Interviewer: The site has a glycine at the start of a helix, with no side chain to cover its backbone. What protein is this?

Designer: An XRE family transcriptional regulator from Paenibacillus, possibly just one domain of it. Every structure and binding verdict here comes from computation, not experiment.

Interviewer: The target sequence is: MLEWALRQVMADRGIWTGVALARLLKLKANYSLSGASISGLLNSEPRQMKSETMDALCTALECTPNDLWVHTSPQKVKGG

The starting design, a 93-residue minibinder, is: SRRARILRAFSRILRRVLRRFGLEDVRAAFELDEEGEVVIEFIREGGRSYLMDERDPRGMARRLAEDFGVEERRAFVRALIEVFREARRRLRQ

This is the structural model for those sequences.
């Protein structure tokens, strides 16, 4: 199971707003996202994402892709 | 400063527009992005957040109308666009 954890990663770093994220992307990653794109990332799980967007997010938030997409394996024990 | 005063004045106008359309639970304010351009951030209870900028303000206004369940969508979209464009005009003087 994959969960999109962008808001949690932002919160851990004291970033609470879309405008703050947009500023951080510009300042640290020299990457510009439209307000519509920022809004989409904050409000829903992206179904696909360009590698450069993922790279910019990781750069700006000083995190890894695994921090943004948290994978949780099922913990059920199989009979065998 | 003059820019801060204008941003505060237009933020009050914006919140009045939101109240007129029944969106009292939406927090909104005019801000400037890193390049000095006008943006509006809307935050609704439950963590939904929207950033309106100059790239497609009409598209964002329509999305807000839809997502917030606004009844008079055309009037809402016109009102938001009017406030957004007037704030941009005043900050460029």
């Amino acid at each position: 199971m994959l969960e999109w954890a962008l808001r949690q990663v932002m919160a851990d770093r004291g970033i609470w707003t879309g405008v703050a994220l947009a500023r951080l992307l510009k300042l640290k990653a020299n990457y510009s996202l439209s307000g519509a794109s920022i809004s989409g990332l904050l409000n829903s799980e992206p179904r696909q994402m360009k590698s450069e967007t993922m790279d910019a997010l990781c750069t700006a938030l000083e995190c890894t892709p695994n921090d943004l997409w948290v994978h949780t394996s099922p913990q059920k024990v199989k009979g065998g | 400063s003059r820019r801060a005063r204008i941003l505060r004045a237009f933020s009050r106008i914006l919140r009045r527009v939101l109240r007129r359309f029944g969106l009292e639970d939406v927090r909104a304010a005019f801000e400037l992005d890193e390049e000095g351009e006008v943006v509006i951030e809307f935050i609704r209870e439950g963590g939904r957040s929207y950033l309106m900028d100059e790239r497609d303000p009409r598209g964002m206004a329509r999305r807000l109308a839809e997502d917030f369940g606004v009844e008079e969508r055309r009037a809402f979209v016109r009102a938001l666009i009017e406030v957004f464009r007037e704030a941009r005009r005043r900050l460029r003087q």

That is our baseline. What about E41L with R55N?

Designer: Binder E41, on the second strand, lies against target T17, G18 and V19, hydrogen-bonding to the backbone of G18, that glycine, and V19. Binder R55, in a loop, hydrogen-bonds to target S32 and rests on S34. The mutant is a poorer predicted binder, with no reliable placement. Leucine cannot make those backbone bonds, a plausible cause.

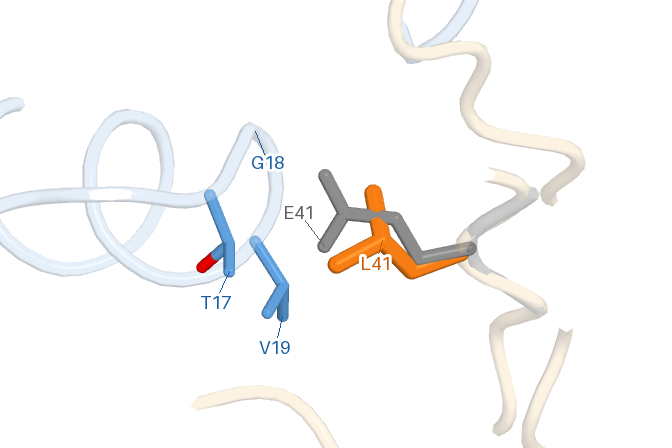
E41L near target T17, G18 and V19, overlaid on the baseline pose, with the old side chain gray, the new one orange and target residues blue. Here and below, any dashes link polar atoms that lie close in one sampled model; a bond that most other predictions lack is treated as absent in the text.

Interviewer: How about I43L and L51F?

Designer: Binder I43 grazes target T17. L51, on the third strand, nestles against target V19, G35 and I38, its backbone bonding to S39. Computed binding goes down sharply, and the pose becomes uncertain. Phenylalanine may be too bulky for that hollow.

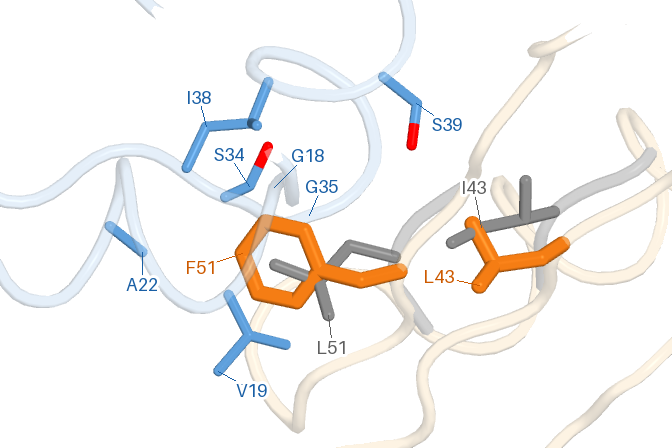
L51F and I43L with target residues including V19, G35, I38 and S39.

Interviewer: And Y50L with R55Q?

Designer: Binder Y50 only brushes target S39 and N43, while R55 has its bond to S32. The predicted effect is neutral, so the baseline stays. Leucine brushes the same residues, and glutamine keeps the contact with target S34 but drops the bond, which suggests that bond is dispensable.

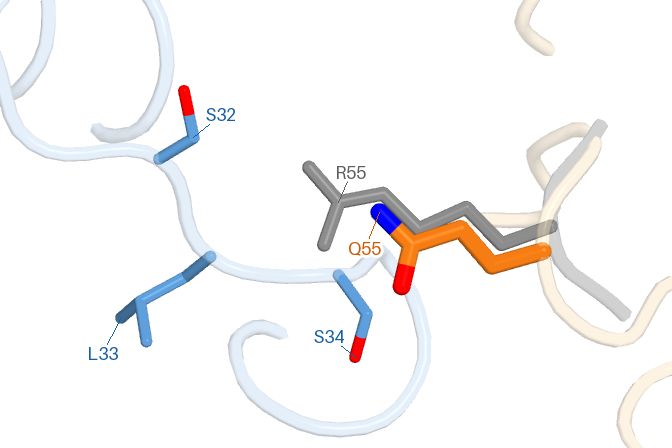
R55Q beside target S32, L33 and S34.

Interviewer: What happens with M60Q and R63E?

Designer: Both sit on the binder's second helix, M60 against target A36 and R63 faintly touching A36, S39 and G40. It is a large predicted loss. No dependable pose emerges to show whether the lost methionine or the reversed charge is responsible.

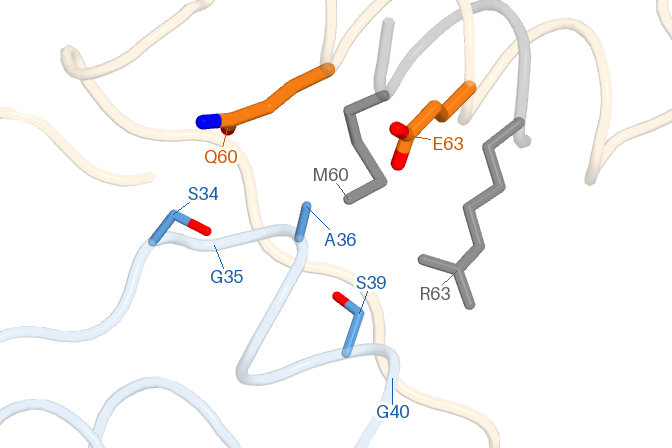
M60Q and R63E near target A36, S39 and G40.

Interviewer: Take E41I with R63S.

Designer: These replace the glutamate bonded to the target's G18 and V19 backbone and the arginine skimming A36. The mutant is a much poorer predicted binder, without a settled position. A helix start exposes backbone NH groups that suit a carboxylate, and isoleucine presumably leaves them unpartnered.

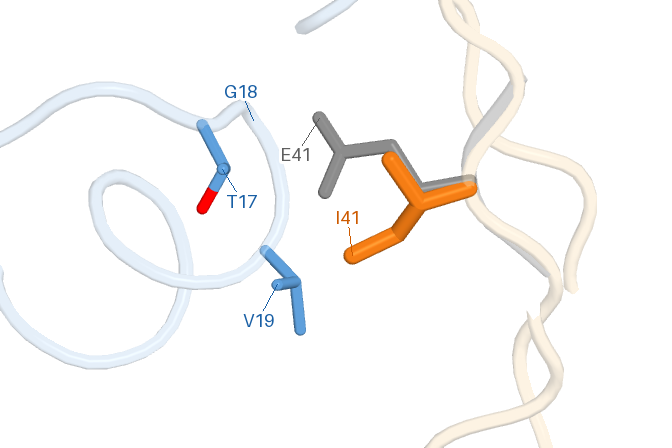
E41I by target T17, G18 and V19, superimposed on the baseline pose.

Interviewer: Suppose it is E41Q, together with E31Y?

Designer: Binder E31, on the first strand, leans on target V19, which E41 also touches. The predicted effect is strongly negative, and the arrangement is unresolved. Glutamine has glutamate's length without its charge, so charge may matter at the helix start, although the tyrosine could also be at fault.

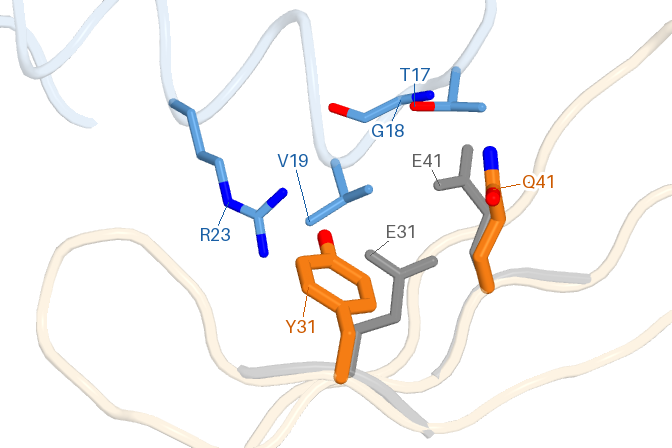
E41Q and E31Y with target T17, G18, V19 and R23, laid onto the baseline pose.

Interviewer: Where do E34R and Y50L lead?

Designer: Binder E34, in a loop, lies against target R23 and L27; Y50 is marginal to S39 and N43. Computed binding goes down, with no trustworthy pose. Y50L was tolerated alongside R55Q, so suspicion falls on the arginine, which target R23 and K26 could repel.

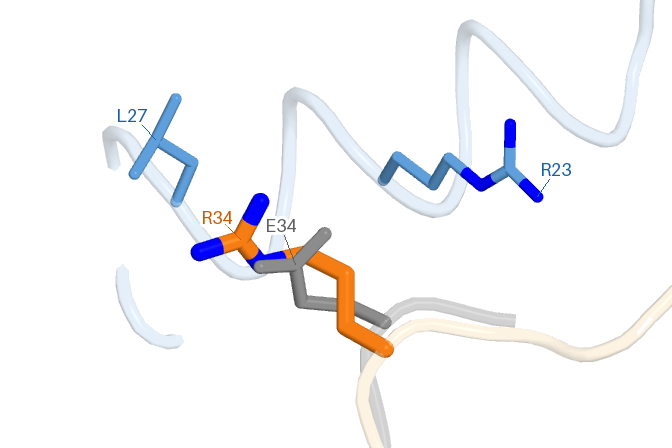
E34R next to target R23 and L27.

Interviewer: What about L51T plus R55V?

Designer: Binder L51 fills the space by target V19, G35 and I38, and R55 reaches S32 and S34. The result is a heavy predicted loss and an ill-defined complex. Threonine probably underfills that space, and beta-branched valine may not suit the loop.

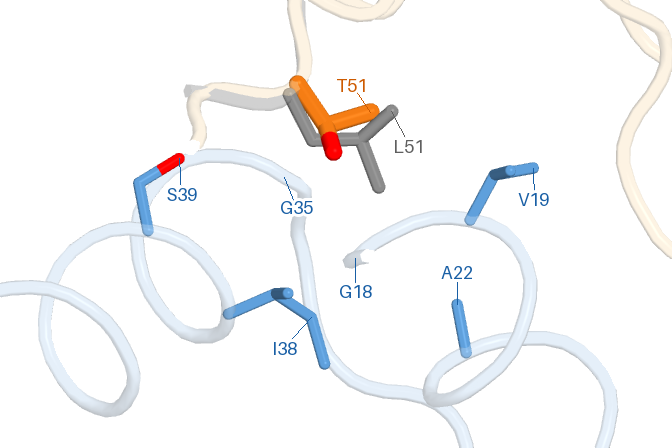
L51T among target V19, G35, I38 and S39, overlaid on the baseline pose.

Interviewer: And L51F paired with E34D?

Designer: The leucine meets target V19, G35 and I38, and the glutamate meets R23 and L27. This is a far poorer predicted binder, with no convincing placement. Both L51F mutants fare badly, which fits crowding by the ring, though neither isolates it.

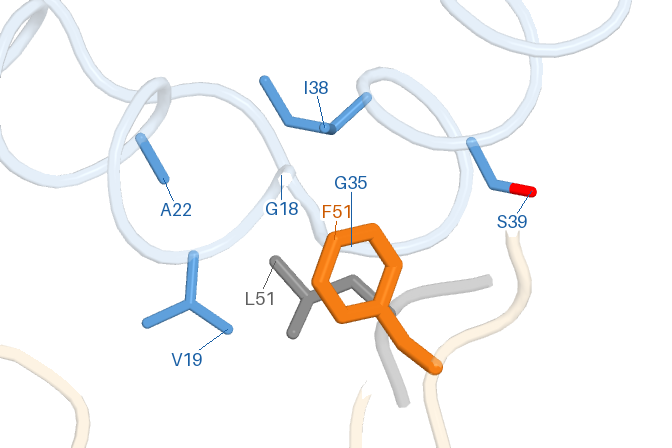
L51F with target V19, G35, I38 and S39.

Interviewer: How do E31W and E35W fare?

Designer: Binder E31 touches target V19, and E35, in a loop, forms a salt bridge with target K26. The predicted effect is negative. The pose is uncertain, but trading two acids for bulky rings plausibly weakens attraction to the target's basic R23 and K26.

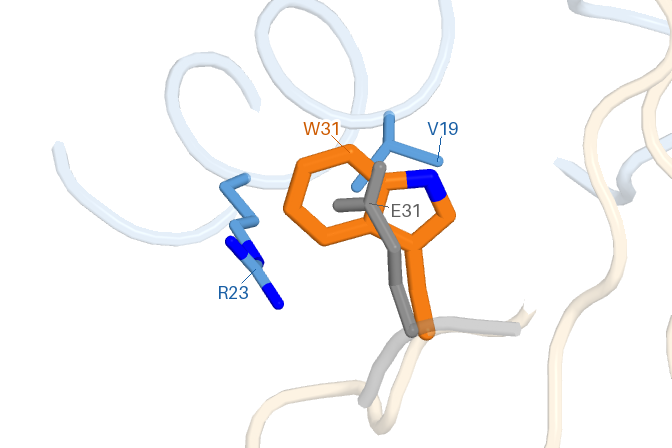
E31W near target V19 and R23.

Interviewer: What of E31P with I43M?

Designer: Binder E31 rests on target V19, and I43 just reaches T17. That gives a predicted loss, with no firm pose. Proline lacks the backbone NH used in strand pairing, so it may disturb the binder's sheet.

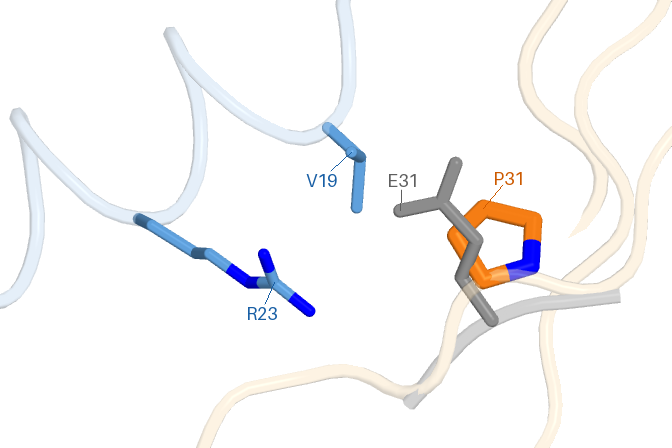
E31P alongside target V19 and R23.

Interviewer: Consider E31R and L32F.

Designer: Binder E31 has its contact with target V19, while neighboring L32 has no consistent contact. Computed binding goes down a long way, and the binder finds no clear position. Arginine might repel target R23, or phenylalanine might upset the strand's packing.

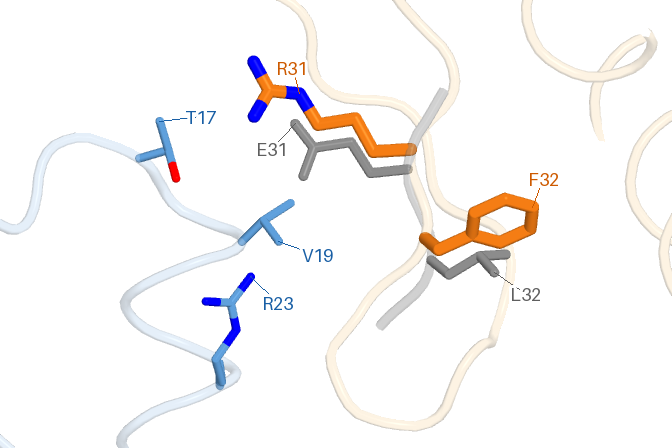
E31R and L32F with target T17, V19 and R23.

Interviewer: What do V39P and E41D do?

Designer: Binder V39 grazes target V19, on the same strand from which E41 bonds to the target backbone. The predicted loss is large, and the placement unreliable. Aspartate keeps the charge but may fall short, while proline could distort the strand.

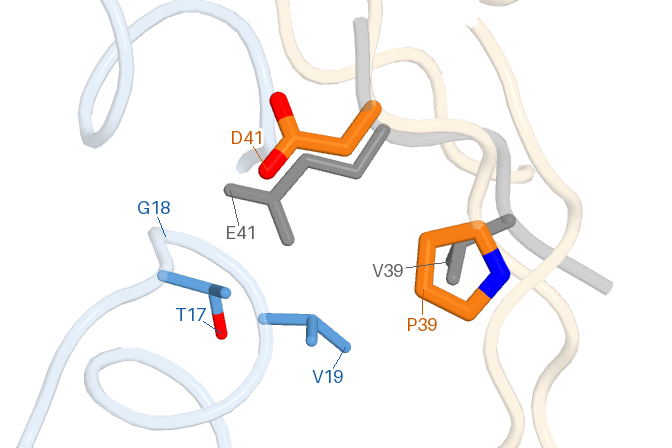
E41D and V39P facing target T17, G18 and V19.

Interviewer: And E34P with M60E?

Designer: Binder E34 lies on target R23 and L27, and M60 on A36. Computed binding goes up greatly, and this mutant becomes the baseline. P34 sits against target A22, R23 and K26. E60 keeps the A36 contact and adds a hydrogen bond to target S39, and binder S49 gains one to target R7. Proline may steady the loop while glutamate adds a polar anchor, but the credit cannot be divided. Glutamine could also bond there, so the M60Q mutant's loss may reflect its missing charge or its partner, R63E.

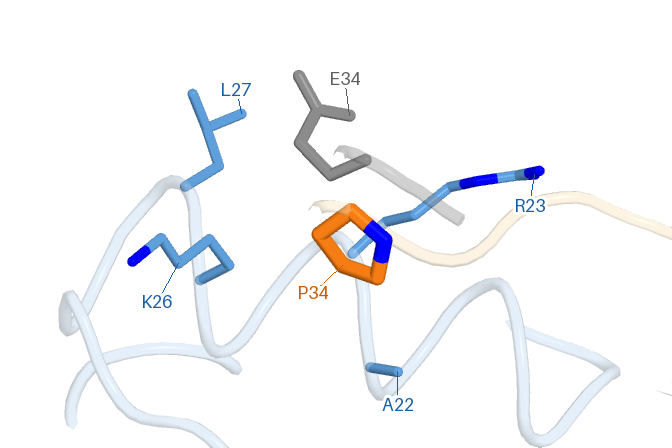
E34P against target A22, R23, K26 and L27.

Interviewer: From that baseline, what about L51E and D53E?

Designer: Binder L51 sits by target V19, G35 and I38, and D53, in the following loop, hydrogen-bonds to the G35 backbone. The mutant is a much poorer predicted binder, lacking a credible pose. A charge in a nonpolar hollow is probably costly, and the longer acid at 53 may overshoot.

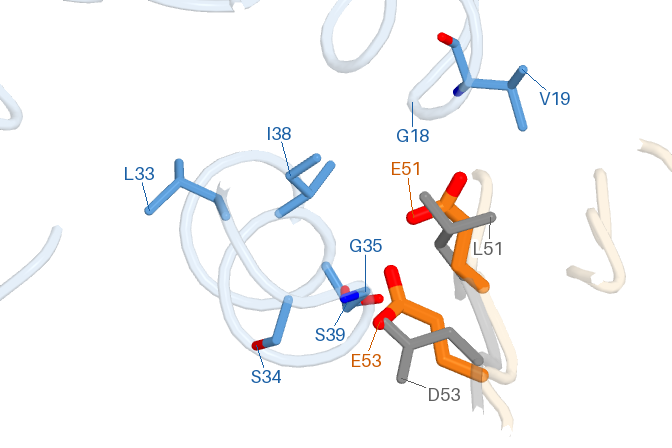
L51E and D53E near target V19, G35, I38 and S39, superimposed on the baseline pose.

Interviewer: How does L32F do with R48A?

Designer: In this baseline, binder L32 bonds through its backbone to target R23, and R48, on the third strand, lies along target N43. The predicted effect is strongly negative. F32 keeps its bond, but A48 only skims target R7 and N43. Binder E35 loses its salt bridge to target K26, S49 its bond to R7, and E60 its contact with A36. Losing the long side chain may loosen the whole interface, though L32F could contribute.

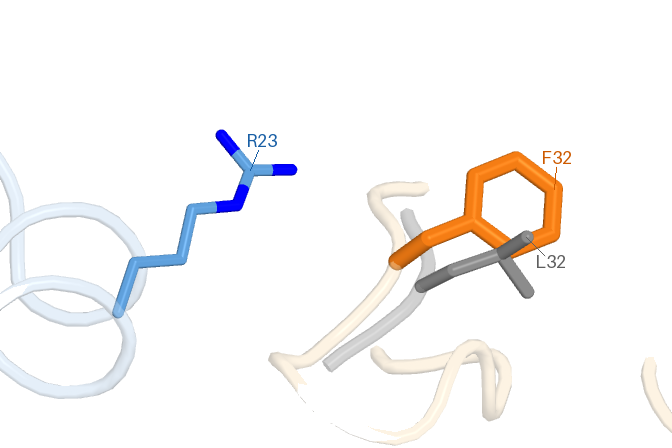
L32F beside target R23.

Interviewer: What about E41A with R48K?

Designer: Binder E41 holds the target's G18 and V19 backbone, and R48 covers N43. A large predicted loss follows, with the pose undetermined. Alanine cannot make those bonds, making it the likelier cause.

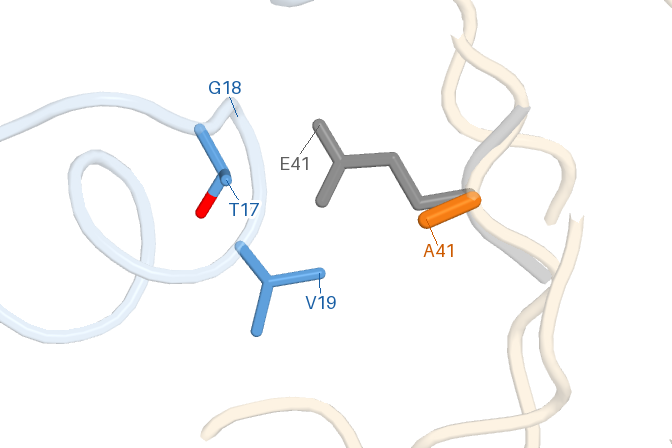
E41A by target T17, G18 and V19.

Interviewer: And R48K with L64A?

Designer: Binder R48 rests on target N43, while L64, on the second helix, has no regular target contact. This is a better predicted binder, and both substitutions enter the baseline. K48 still rests on N43 and A64 stays clear of the target, so the contacts do not explain the gain. It does suggest that E41A drove the preceding loss.

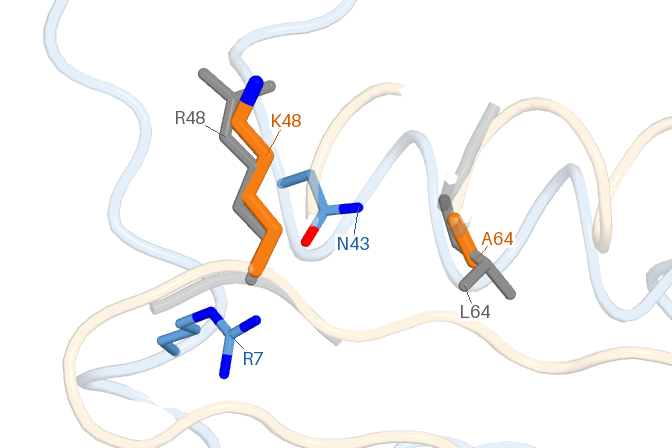
R48K and L64A with target R7 and N43.

Interviewer: Which design comes out best overall?

Designer: That one, carrying E34P, R48K, M60E and L64A. It is a far better predicted binder than the start, with a confidently modelled interface.

Its sequence is: SRRARILRAFSRILRRVLRRFGLEDVRAAFELDPEGEVVIEFIREGGKSYLMDERDPRGEARRAAEDFGVEERRAFVRALIEVFREARRRLRQ

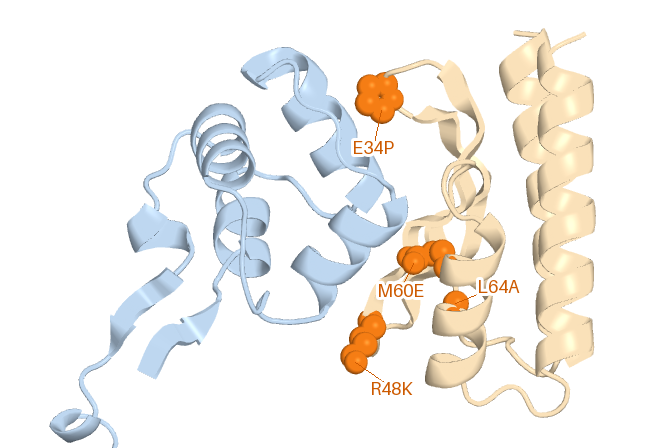
The final complex, target pale blue and binder pale orange, with side chains that differ from the start as orange spheres.

Interviewer: So what does this target want from a binder?

Designer: The predictions favor glutamate at binder position 41, bonded to the target's G18 and V19 backbone, and leucine at 51, against G35 and I38. Every mutant changing either is a predicted loss, though always alongside another substitution. The same holds for E31, which touches target V19 and, in the final model, forms a salt bridge with R23.

Around these, they favor proline at 34 against the target's A22 to K26 stretch, paired with glutamate at 60 bonding to target S39. A long side chain at 48 covers target N43, with lysine favored when alanine is at 64. Binder S49 bonds to target R7 and N43, and D53 to G35. Positions 50 and 55 tolerate at least some change.

The predictions argue against new positive charge facing target R23 and K26, prolines within the strands, and a ring, a charge or a small polar residue at 51.